# Antibody substitutions against a Chloroflexota ferredoxin-type protein

The target is a 4Fe-4S ferredoxin-type domain-containing protein from Chloroflexota.

Target sequence: MPDHPTPIKIPQVDEERCQVCRKCVARKVCRVKAIVAIDPGEPPFVDASLCYGCLVCVPACPYEAIVV

Starting antibody Fv, numbered sequentially along each chain: VH: DVKLVESGGGLVKLGGSLKLSCAASGFTFSDYWMSWVRQTPEKRLELVAVISQGGLDKYYPDTVKGRFTISRDNAQNTLYLQMSSLKSEDTALYYCARLVIDYGMAMDYWGQGTTLTVSS VL: DVVMTQTPLSLPVSLGDQASISCRSSQSYDDDYLGDYLHWYLQKPGQSPKLLIYKASNRASGVPDRFSGSGSGTDFTLKISRVEAEDLGVYFCSQGLFLLPTFGGGTKLEIK

This is the structural model for those sequences.
């Protein structure tokens, strides 16, 4: 089968599911640091300019707060 | 001991529907992502569905998207695969497998499989 | 989808030989990134697949130390230092990125 570029899928943070964990596992697994927390006590967001869509953060969150 | 037992396979005509079940025991079922993986007659392995611990998130490859639905009942420790609009290429041995996030989405336990045959 | 290419497709050996199986990915994002999501399974005749190596080089529980995995980037290798009869079957590599694991085509290890 010829290789076909996979469309980049950018995950999003579901703010209703997010527990605003002090040590966010999804952020820790992101090697390009695309999951950004600016304000303490608020859910992080995904910086689409940094994310290349590997989606390893999705299963990493135990609260299922990272969605595609 | 971790145990996964699939059931519900059979012979189905093109365009038909079938629902598979997987009974889980020996672990806290609700702590794990689960998957369905099929093995074709050519012996190739293909993942057909994954589902999150709480069942909130479900993902499918394009080959089955819109035709297959994975679901789970955490109170009954049971995983399901509802299949519809079946095609000849869906003929396969279907396995239930437990995903381990800390192992990088490795599948550490597999059932024995249940066979789906799609006939014209 | 990430394509995983295994070679050889069939590997005849004598008992006691060393065996080496190659797995190559069509995509990589970092020298060792795929390795954290690269796994090997063994399917013995008449059985379901079983996890053999996870994260490129870690042996699953109960797997003898004659099995070793290595590699980086897009190229990974499974080695069996001294093949035993119980090692016969089909070996599959797999990657766990992008939510939907994909598998190599398999390598059948068989006695000459």
């Amino acid at each position: 089968m010829p290789d076909h570029p996979t469309p980049i899928k950018i995950p999003q943070v579901d703010e209703e599911r997010c527990q605003v964990c002090r040590k966010c596992v999804a952020r820790k697994v992101c090697r390009v640091k695309a999951i950004v927390a600016i304000d303490p006590g608020e859910p992080p967001f995904v910086d689409a300019s940094l994310c290349y869509g590997c989606l390893v953060c999705v299963p990493a969150c135990p609260y299922e707060a990272i969605v595609v | 001991d971790v145990k996964l037992v699939e059931s519900g396979g059979g012979l189905v005509k093109l365009g038909g529907s079938l629902k598979l079940s997987c009974a889980a025991s020996g672990f806290t079922f609700s702590d794990y992502w689960m998957s369905w993986v099929r093995q074709t007659p050519e012996k190739r392995l293909e993942l057909v569905a994954v589902i999150s611990q709480g069942g909130l998130d479900k993902y499918y490859p394009d080959t089955v998207k819109g035709r297959f639905t994975i679901s789970r009942d955490n109170a009954q420790n049971t995983l399901y695969l509802q299949m519809s609009s079946l095609k000849s290429e869906d003929t396969a041995l279907y396995y239930c497998a437990r995903l381990v996030i800390d192992y990088g989405m490795a599948m550490d336990y597999w059932g024995q499989g249940t066979t789906l045959t799609v006939s014209s | 989808d990430v394509v995983m290419t295994q070679t050889p497709l069939s590997l005849p050996v004598s008992l006691g030989d060393q065996a080496s199986i190659s797995c190559r990915s069509s995509q990589s994002y970092d020298d060792d990134y795929l390795g954290d999501y690269l796994h090997w399974y063994l399917q013995k005749p008449g059985q379901s697949p079983k996890l053999l190596i996870y994260k490129a080089s870690n042996r699953a529980s109960g797997v003898p130390d004659r099995f070793s995995g290595s590699g980086s980037g897009t190229d990974f290798t499974l080695k069996i230092s001294r093949v035993e009869a119980e090692d016969l079957g089909v070996y599959f590599c797999s990657q766990g990125l992008f939510l939907l694991p994909t598998f190599g085509g398999g390598t059948k290890l068989e006695i000459k």

The structures and effects we discuss come from computational prediction, not measurement, and real binding may differ.

## The heavy CDR-H2 loop

We begin with heavy S52N, which ranks worse than the starting design. The serine hydrogen-bonds to target E64 and packs against it. With asparagine, the antibody cannot be placed on the target with confidence, so we have no new contacts to read. Asparagine can also form hydrogen bonds, which suggests that the trouble is its extra size. The starting sequence remains our working design.

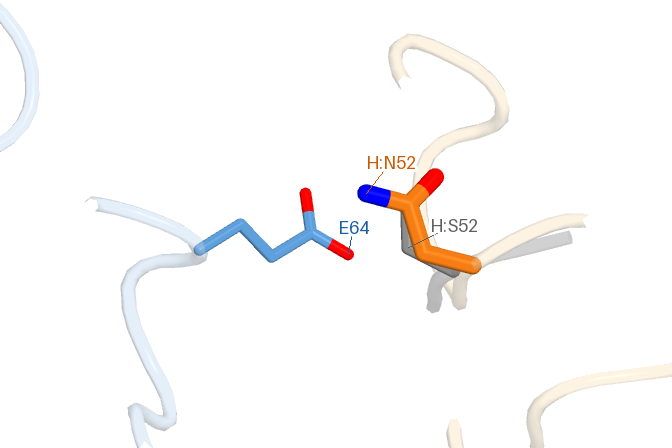
Heavy S52N is shown with target E64, with the old side chain in gray, the new one in orange and target residues in blue. Dashes in these pictures mark polar contacts in a single prediction; some don't hold up in repeat predictions, and the text doesn't count them.

Next door, heavy Q53A is predicted to be neutral. The glutamine only grazes target P62 and E64. The alanine hydrogen-bonds to E64 through its backbone, while heavy Y59 loses its packing on target V58. The glutamine side chain seems to contribute little, and the working design is unchanged.

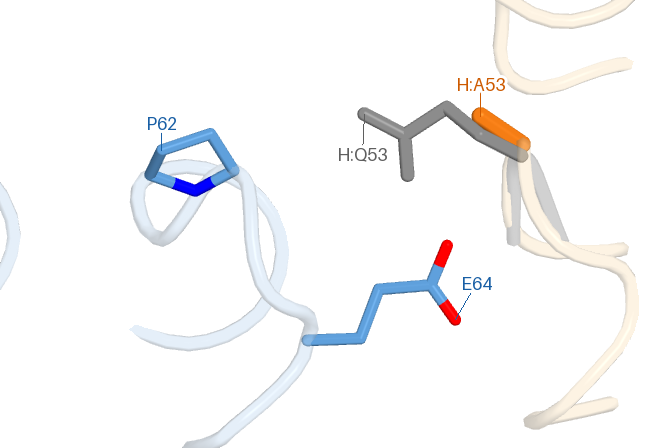
Heavy Q53A is shown with target P62 and E64.

## Light CDR-L1 and the hydrophobic patch

Light D32E ranks about the same as the working design. The aspartate just brushes target R31, and the glutamate makes no lasting contact. The longer side chain keeps the charge but finds no partner for it, and we leave it aside.

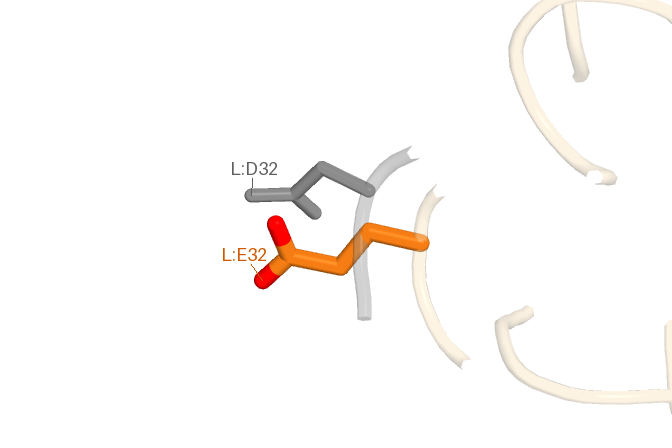
Light D32E is shown, with no target residue near enough to draw.

Heavy W33S is a predicted loss. The tryptophan in CDR-H1 lies against target V58 and P59, and the serine design has no reliable pose. Valine and proline offer a nonpolar surface that a broad ring can cover, and a small hydroxyl side chain probably leaves it exposed. We keep the tryptophan.

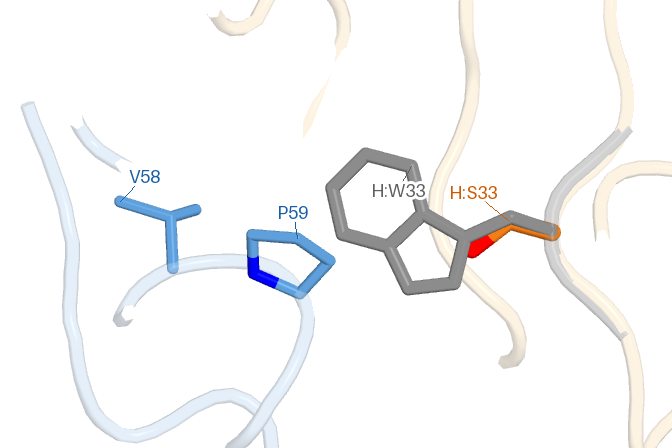
Heavy W33S, laid onto the earlier design's pose, is shown with target V58 and P59.

Light D30Q leaves predicted affinity essentially unchanged. The aspartate forms a salt bridge with target R31, whereas the glutamine has no stable contact. How can a salt bridge be so dispensable? Light D36 also pairs with R31 in the working design and may be enough, and charge pairs exposed to water often contribute little. The substitution is not adopted.

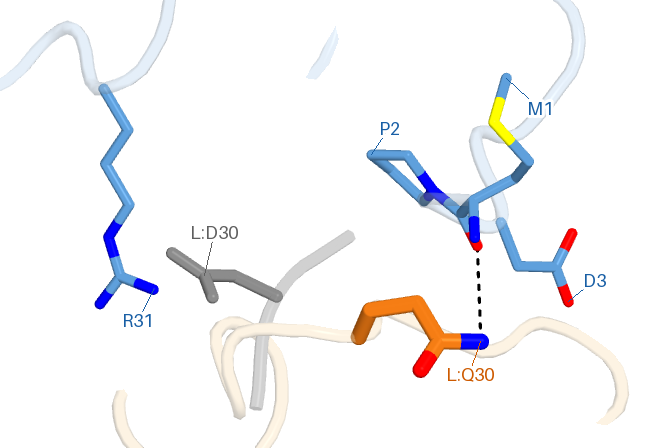
Light D30Q is shown with target M1, P2, D3 and R31.

With light L99Y we get a poorer predicted binder. This CDR-L3 leucine nestles against target L55, V58 and P59, and the tyrosine design yields no trustworthy placement. A longer, rigid ring with a polar tip may not fit where the branched aliphatic side chain does, so leucine stays.

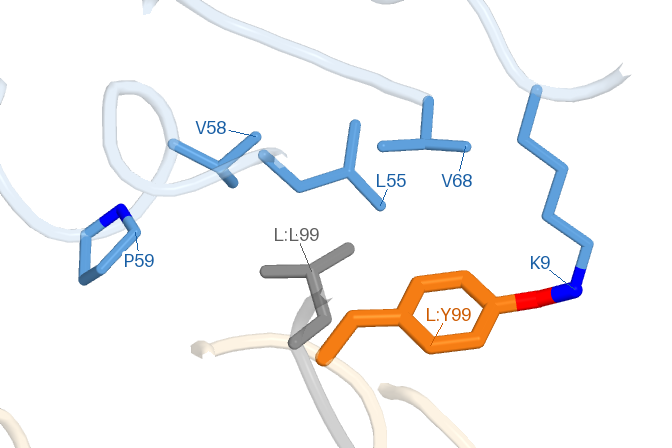
Light L99Y is shown with target K9, L55, V58, P59 and V68.

The opposite exchange, heavy Y59L, is predicted to be deleterious too. The tyrosine packs on target V58 and V68, and with leucine the pose becomes uncertain. Leucine presumably lacks the reach or flat face needed here, and we retain tyrosine. Taken together, these designs suggest that shape matters around V58 as well as hydrophobicity.

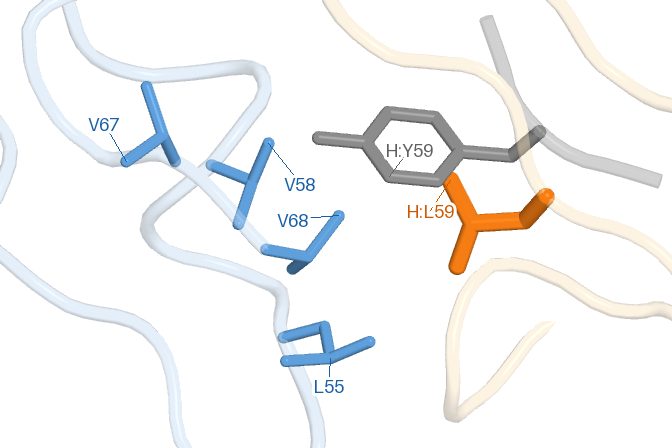
Heavy Y59L is shown with target L55, V58, V67 and V68.

## Around target E64

Heavy S52R ranks worse. On paper, arginine could replace the serine's hydrogen bond to target E64 with a salt bridge, but no dependable pose emerges. As with asparagine, the likely obstacle is room, which a complementary charge cannot supply. Serine stays.

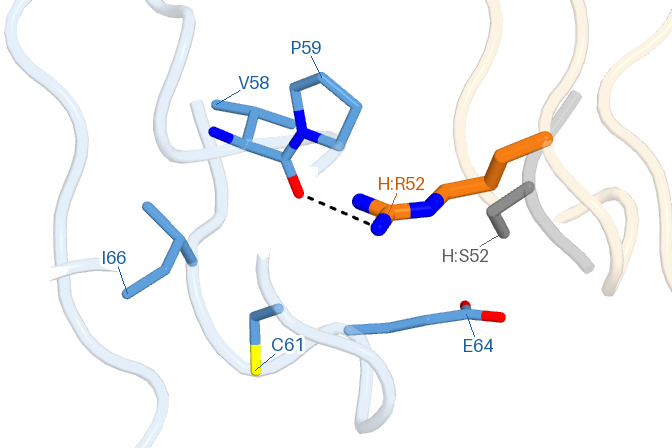
Heavy S52R is shown with target V58, P59, C61, E64 and I66.

For heavy G54A, the prediction is neutral. Glycine and alanine both hydrogen-bond to target E64 through the backbone, and heavy Q53 gains a backbone bond to the same residue. The loop appears to tolerate a methyl group without profiting from it, so we do not carry it forward.

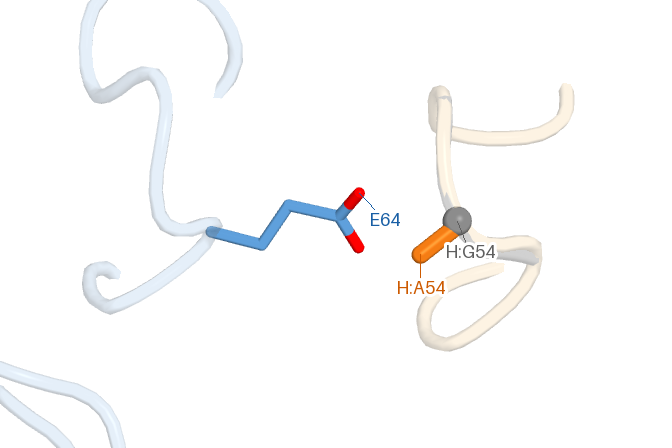
Heavy G54A is shown with target E64.

At the same position, heavy G54T brings a predicted gain. Threonine keeps the backbone hydrogen bond to target E64, adds a side-chain hydrogen bond and packs against the glutamate. Heavy Q53 again gains its backbone bond, while heavy L56 loses its own backbone bond and packing with E64.

Alanine is a useful comparison, because it also recruits Q53 and yet ranks no better. The benefit therefore probably comes from threonine's side chain, whose hydroxyl suits a carboxylate. G54T enters the working design.

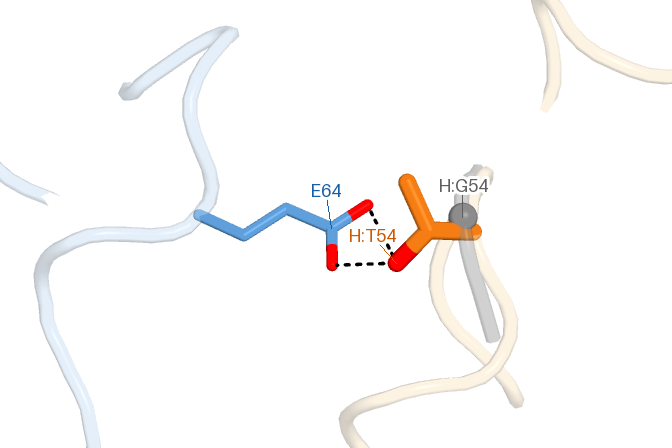
Heavy G54T is shown with target E64.

On this background, heavy S52M is a large predicted loss. The serine hydrogen-bonds to target E64 and packs on it, while the methionine design cannot be positioned convincingly. An amide, a positive charge and a nonpolar chain have now each ranked worse here. All are larger than serine, so we infer a tight site suited to a small hydrogen-bond donor, and we keep it.

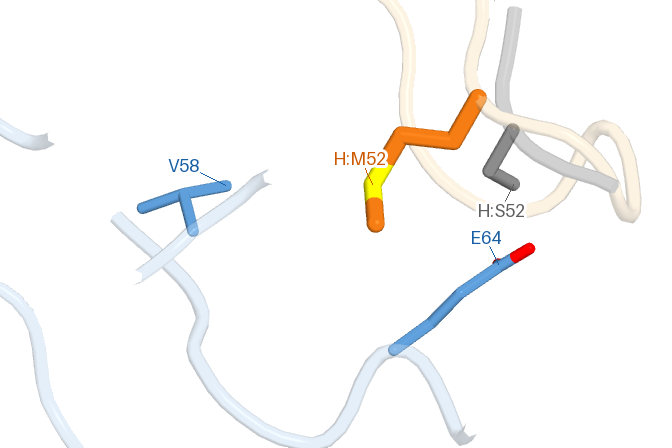
Heavy S52M is shown with target V58 and E64.

With heavy D57L, predicted affinity increases sharply. The aspartate forms a salt bridge with target R17, but it also sits close to the negative charge of target E64. Leucine gives up the salt bridge and packs on E64 and target V67.

Relief of repulsion and new nonpolar contact plausibly outweigh the lost pairing, although this design cannot separate the two effects. It pays to look at every neighbor of a charged residue before valuing its salt bridge. The working design now carries heavy G54T/D57L.

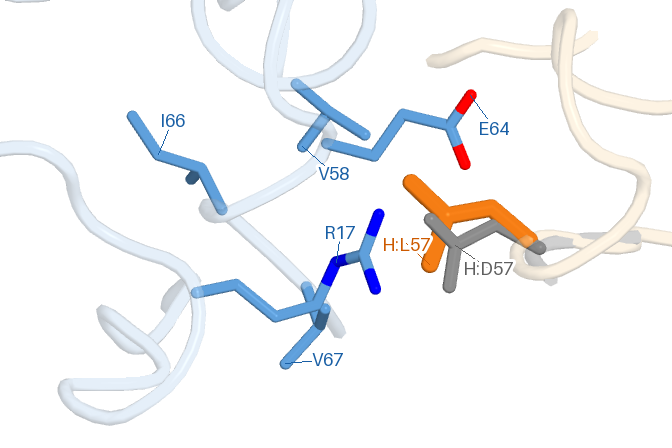
Heavy D57L is shown with target R17, V58, E64, I66 and V67.

## The heavy and light CDR3 loops

Heavy M105F makes no appreciable difference to the ranking. Methionine packs on target P59, and phenylalanine does the same. Either nonpolar side chain seems adequate, and the ring picks up no new partner. We stay with methionine.

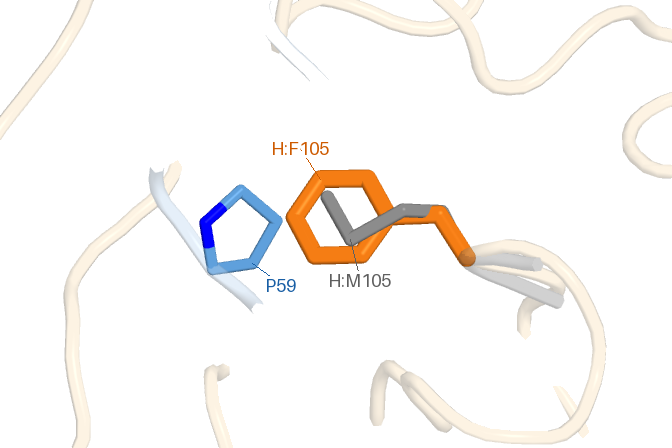
Heavy M105F is shown with target P59.

Light L100Q is predicted to be deleterious. Neither residue makes a persistent contact with the target, and the only change elsewhere is added packing of light Y33 on target Y52. The contacts do not explain this result. The leucine might support the loop or the pairing of the chains, and it stays.

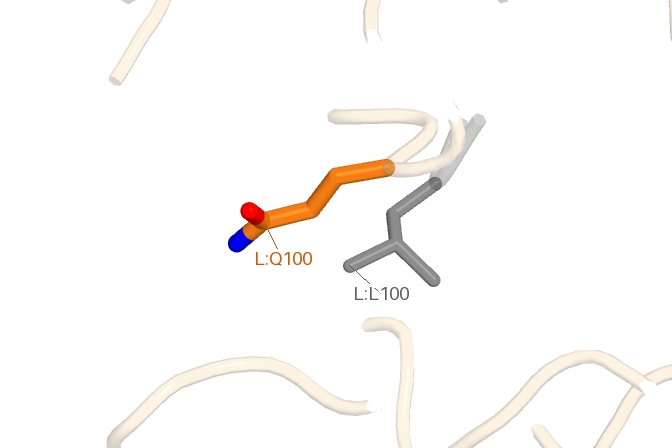
Light L100Q is shown, with no target residue within drawing range.

Predicted affinity decreases with light F98R. The phenylalanine packs on target G53 and C54, and its backbone hydrogen-bonds to the backbone of C54. Arginine preserves that bond but loses the packing. This points to a real contribution from the ring, which can lie flat beside a glycine, and we keep phenylalanine.

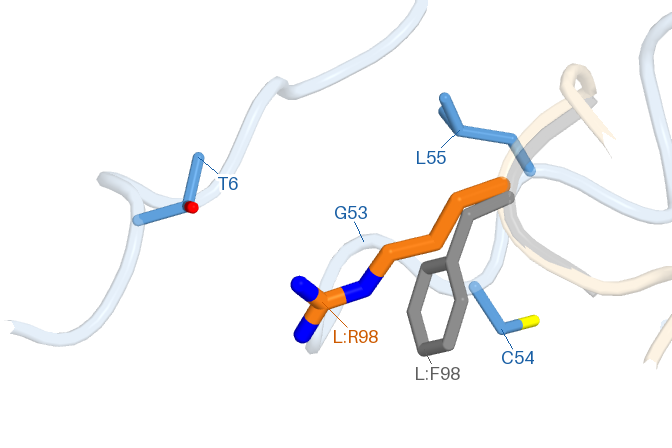
Light F98R is shown with target T6, G53, C54 and L55.

## CDR-H2 and the neighbors of target E64

Heavy L56Y is a better predicted binder. In the current working design, the leucine packs on target R17 and E64. Tyrosine keeps that packing and adds a hydrogen bond to target D14. Its ring can rest against the long charged side chains while its hydroxyl reaches a carboxylate, which likely accounts for the gain. The working design becomes heavy G54T/L56Y/D57L.

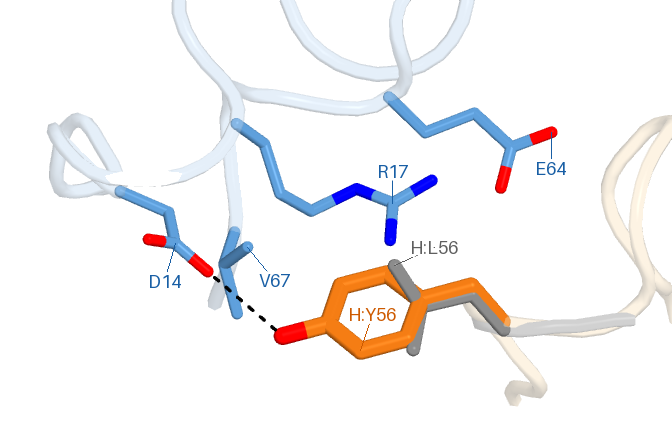
Heavy L56Y is shown with target D14, R17, E64 and V67.

Heavy L57N ranks far worse. Asparagine exchanges the leucine's packing on target E64 and V67 for a hydrogen bond to E64. Heavy S52 also stops packing on E64, and heavy Y59 loses a hydrogen bond to the backbone of target V68.

Asparagine resembles the original aspartate but has no charge, so removing repulsion is apparently not enough. Both polar residues fare much worse than leucine, which argues that nonpolar packing matters here. Leucine is retained.

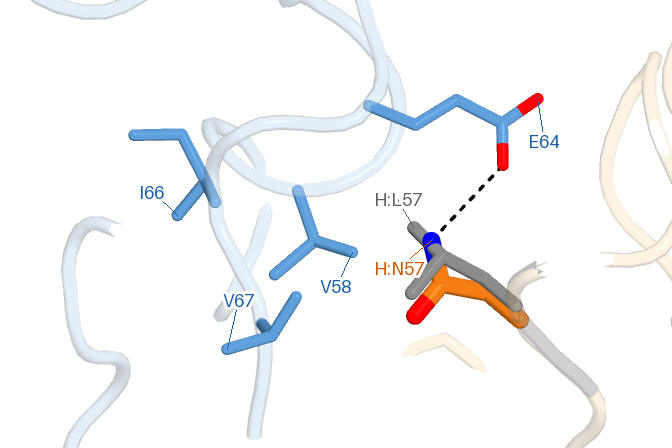
Heavy L57N is shown with target V58, E64, I66 and V67.

Heavy Q53F is predicted to be neutral. Phenylalanine keeps the glutamine's backbone hydrogen bond to target E64 and adds packing on target P62 and E64. Light Y33 also gains a hydrogen bond to the backbone of target R31. The contacts do not tell us why these additions bring no benefit, but alanine is neutral here too, so the side chain seems to matter little. Glutamine stays.

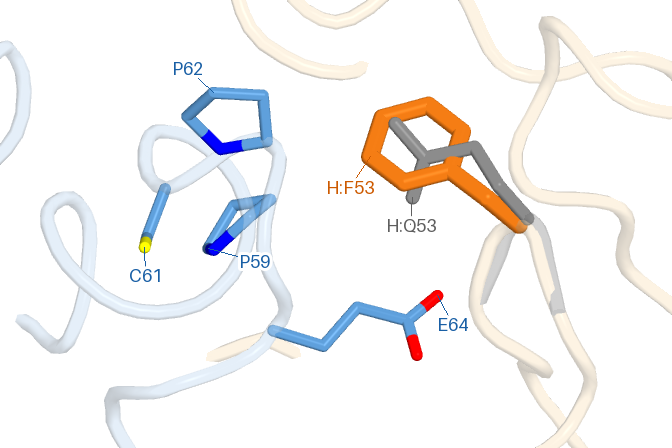
Heavy Q53F is shown with target P59, C61, P62 and E64.

## What this target wants from a binder

The best design overall carries heavy G54T/L56Y/D57L and an unchanged light chain. It ranks far better than the start, with a moderately confident predicted interface.

Final sequence: VH: DVKLVESGGGLVKLGGSLKLSCAASGFTFSDYWMSWVRQTPEKRLELVAVISQTGYLKYYPDTVKGRFTISRDNAQNTLYLQMSSLKSEDTALYYCARLVIDYGMAMDYWGQGTTLTVSS VL: DVVMTQTPLSLPVSLGDQASISCRSSQSYDDDYLGDYLHWYLQKPGQSPKLLIYKASNRASGVPDRFSGSGSGTDFTLKISRVEAEDLGVYFCSQGLFLLPTFGGGTKLEIK

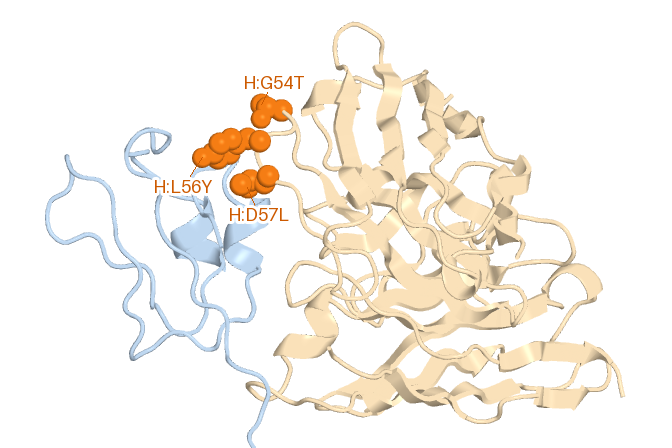
The whole final complex is shown with the target in pale blue, the antibody in pale orange and the side chains that differ from the start as orange spheres.

Around target E64, the predictions favor small hydroxyl side chains, serine at heavy 52 and threonine at heavy 54, supported by backbone hydrogen bonds. They also favor tyrosine at heavy 56, reaching target D14, and above all leucine at heavy 57, against target E64 and V67.

On the nonpolar surface running from target G53 to P59, they favor well-fitted hydrophobic residues: heavy W33 and Y59, and light F98 and L99. Light L100 is worth keeping even without direct contact. Heavy 53 and 105 and light 30 and 32 tolerate the substitutions tried, with no predicted benefit.

The predictions advise against larger side chains at heavy 52, aspartate or asparagine at heavy 57, replacing the interface rings with smaller or charged residues, and tyrosine at light 99. On this target, they favor a close fit of shape and local chemistry over simply adding salt bridges or contacts.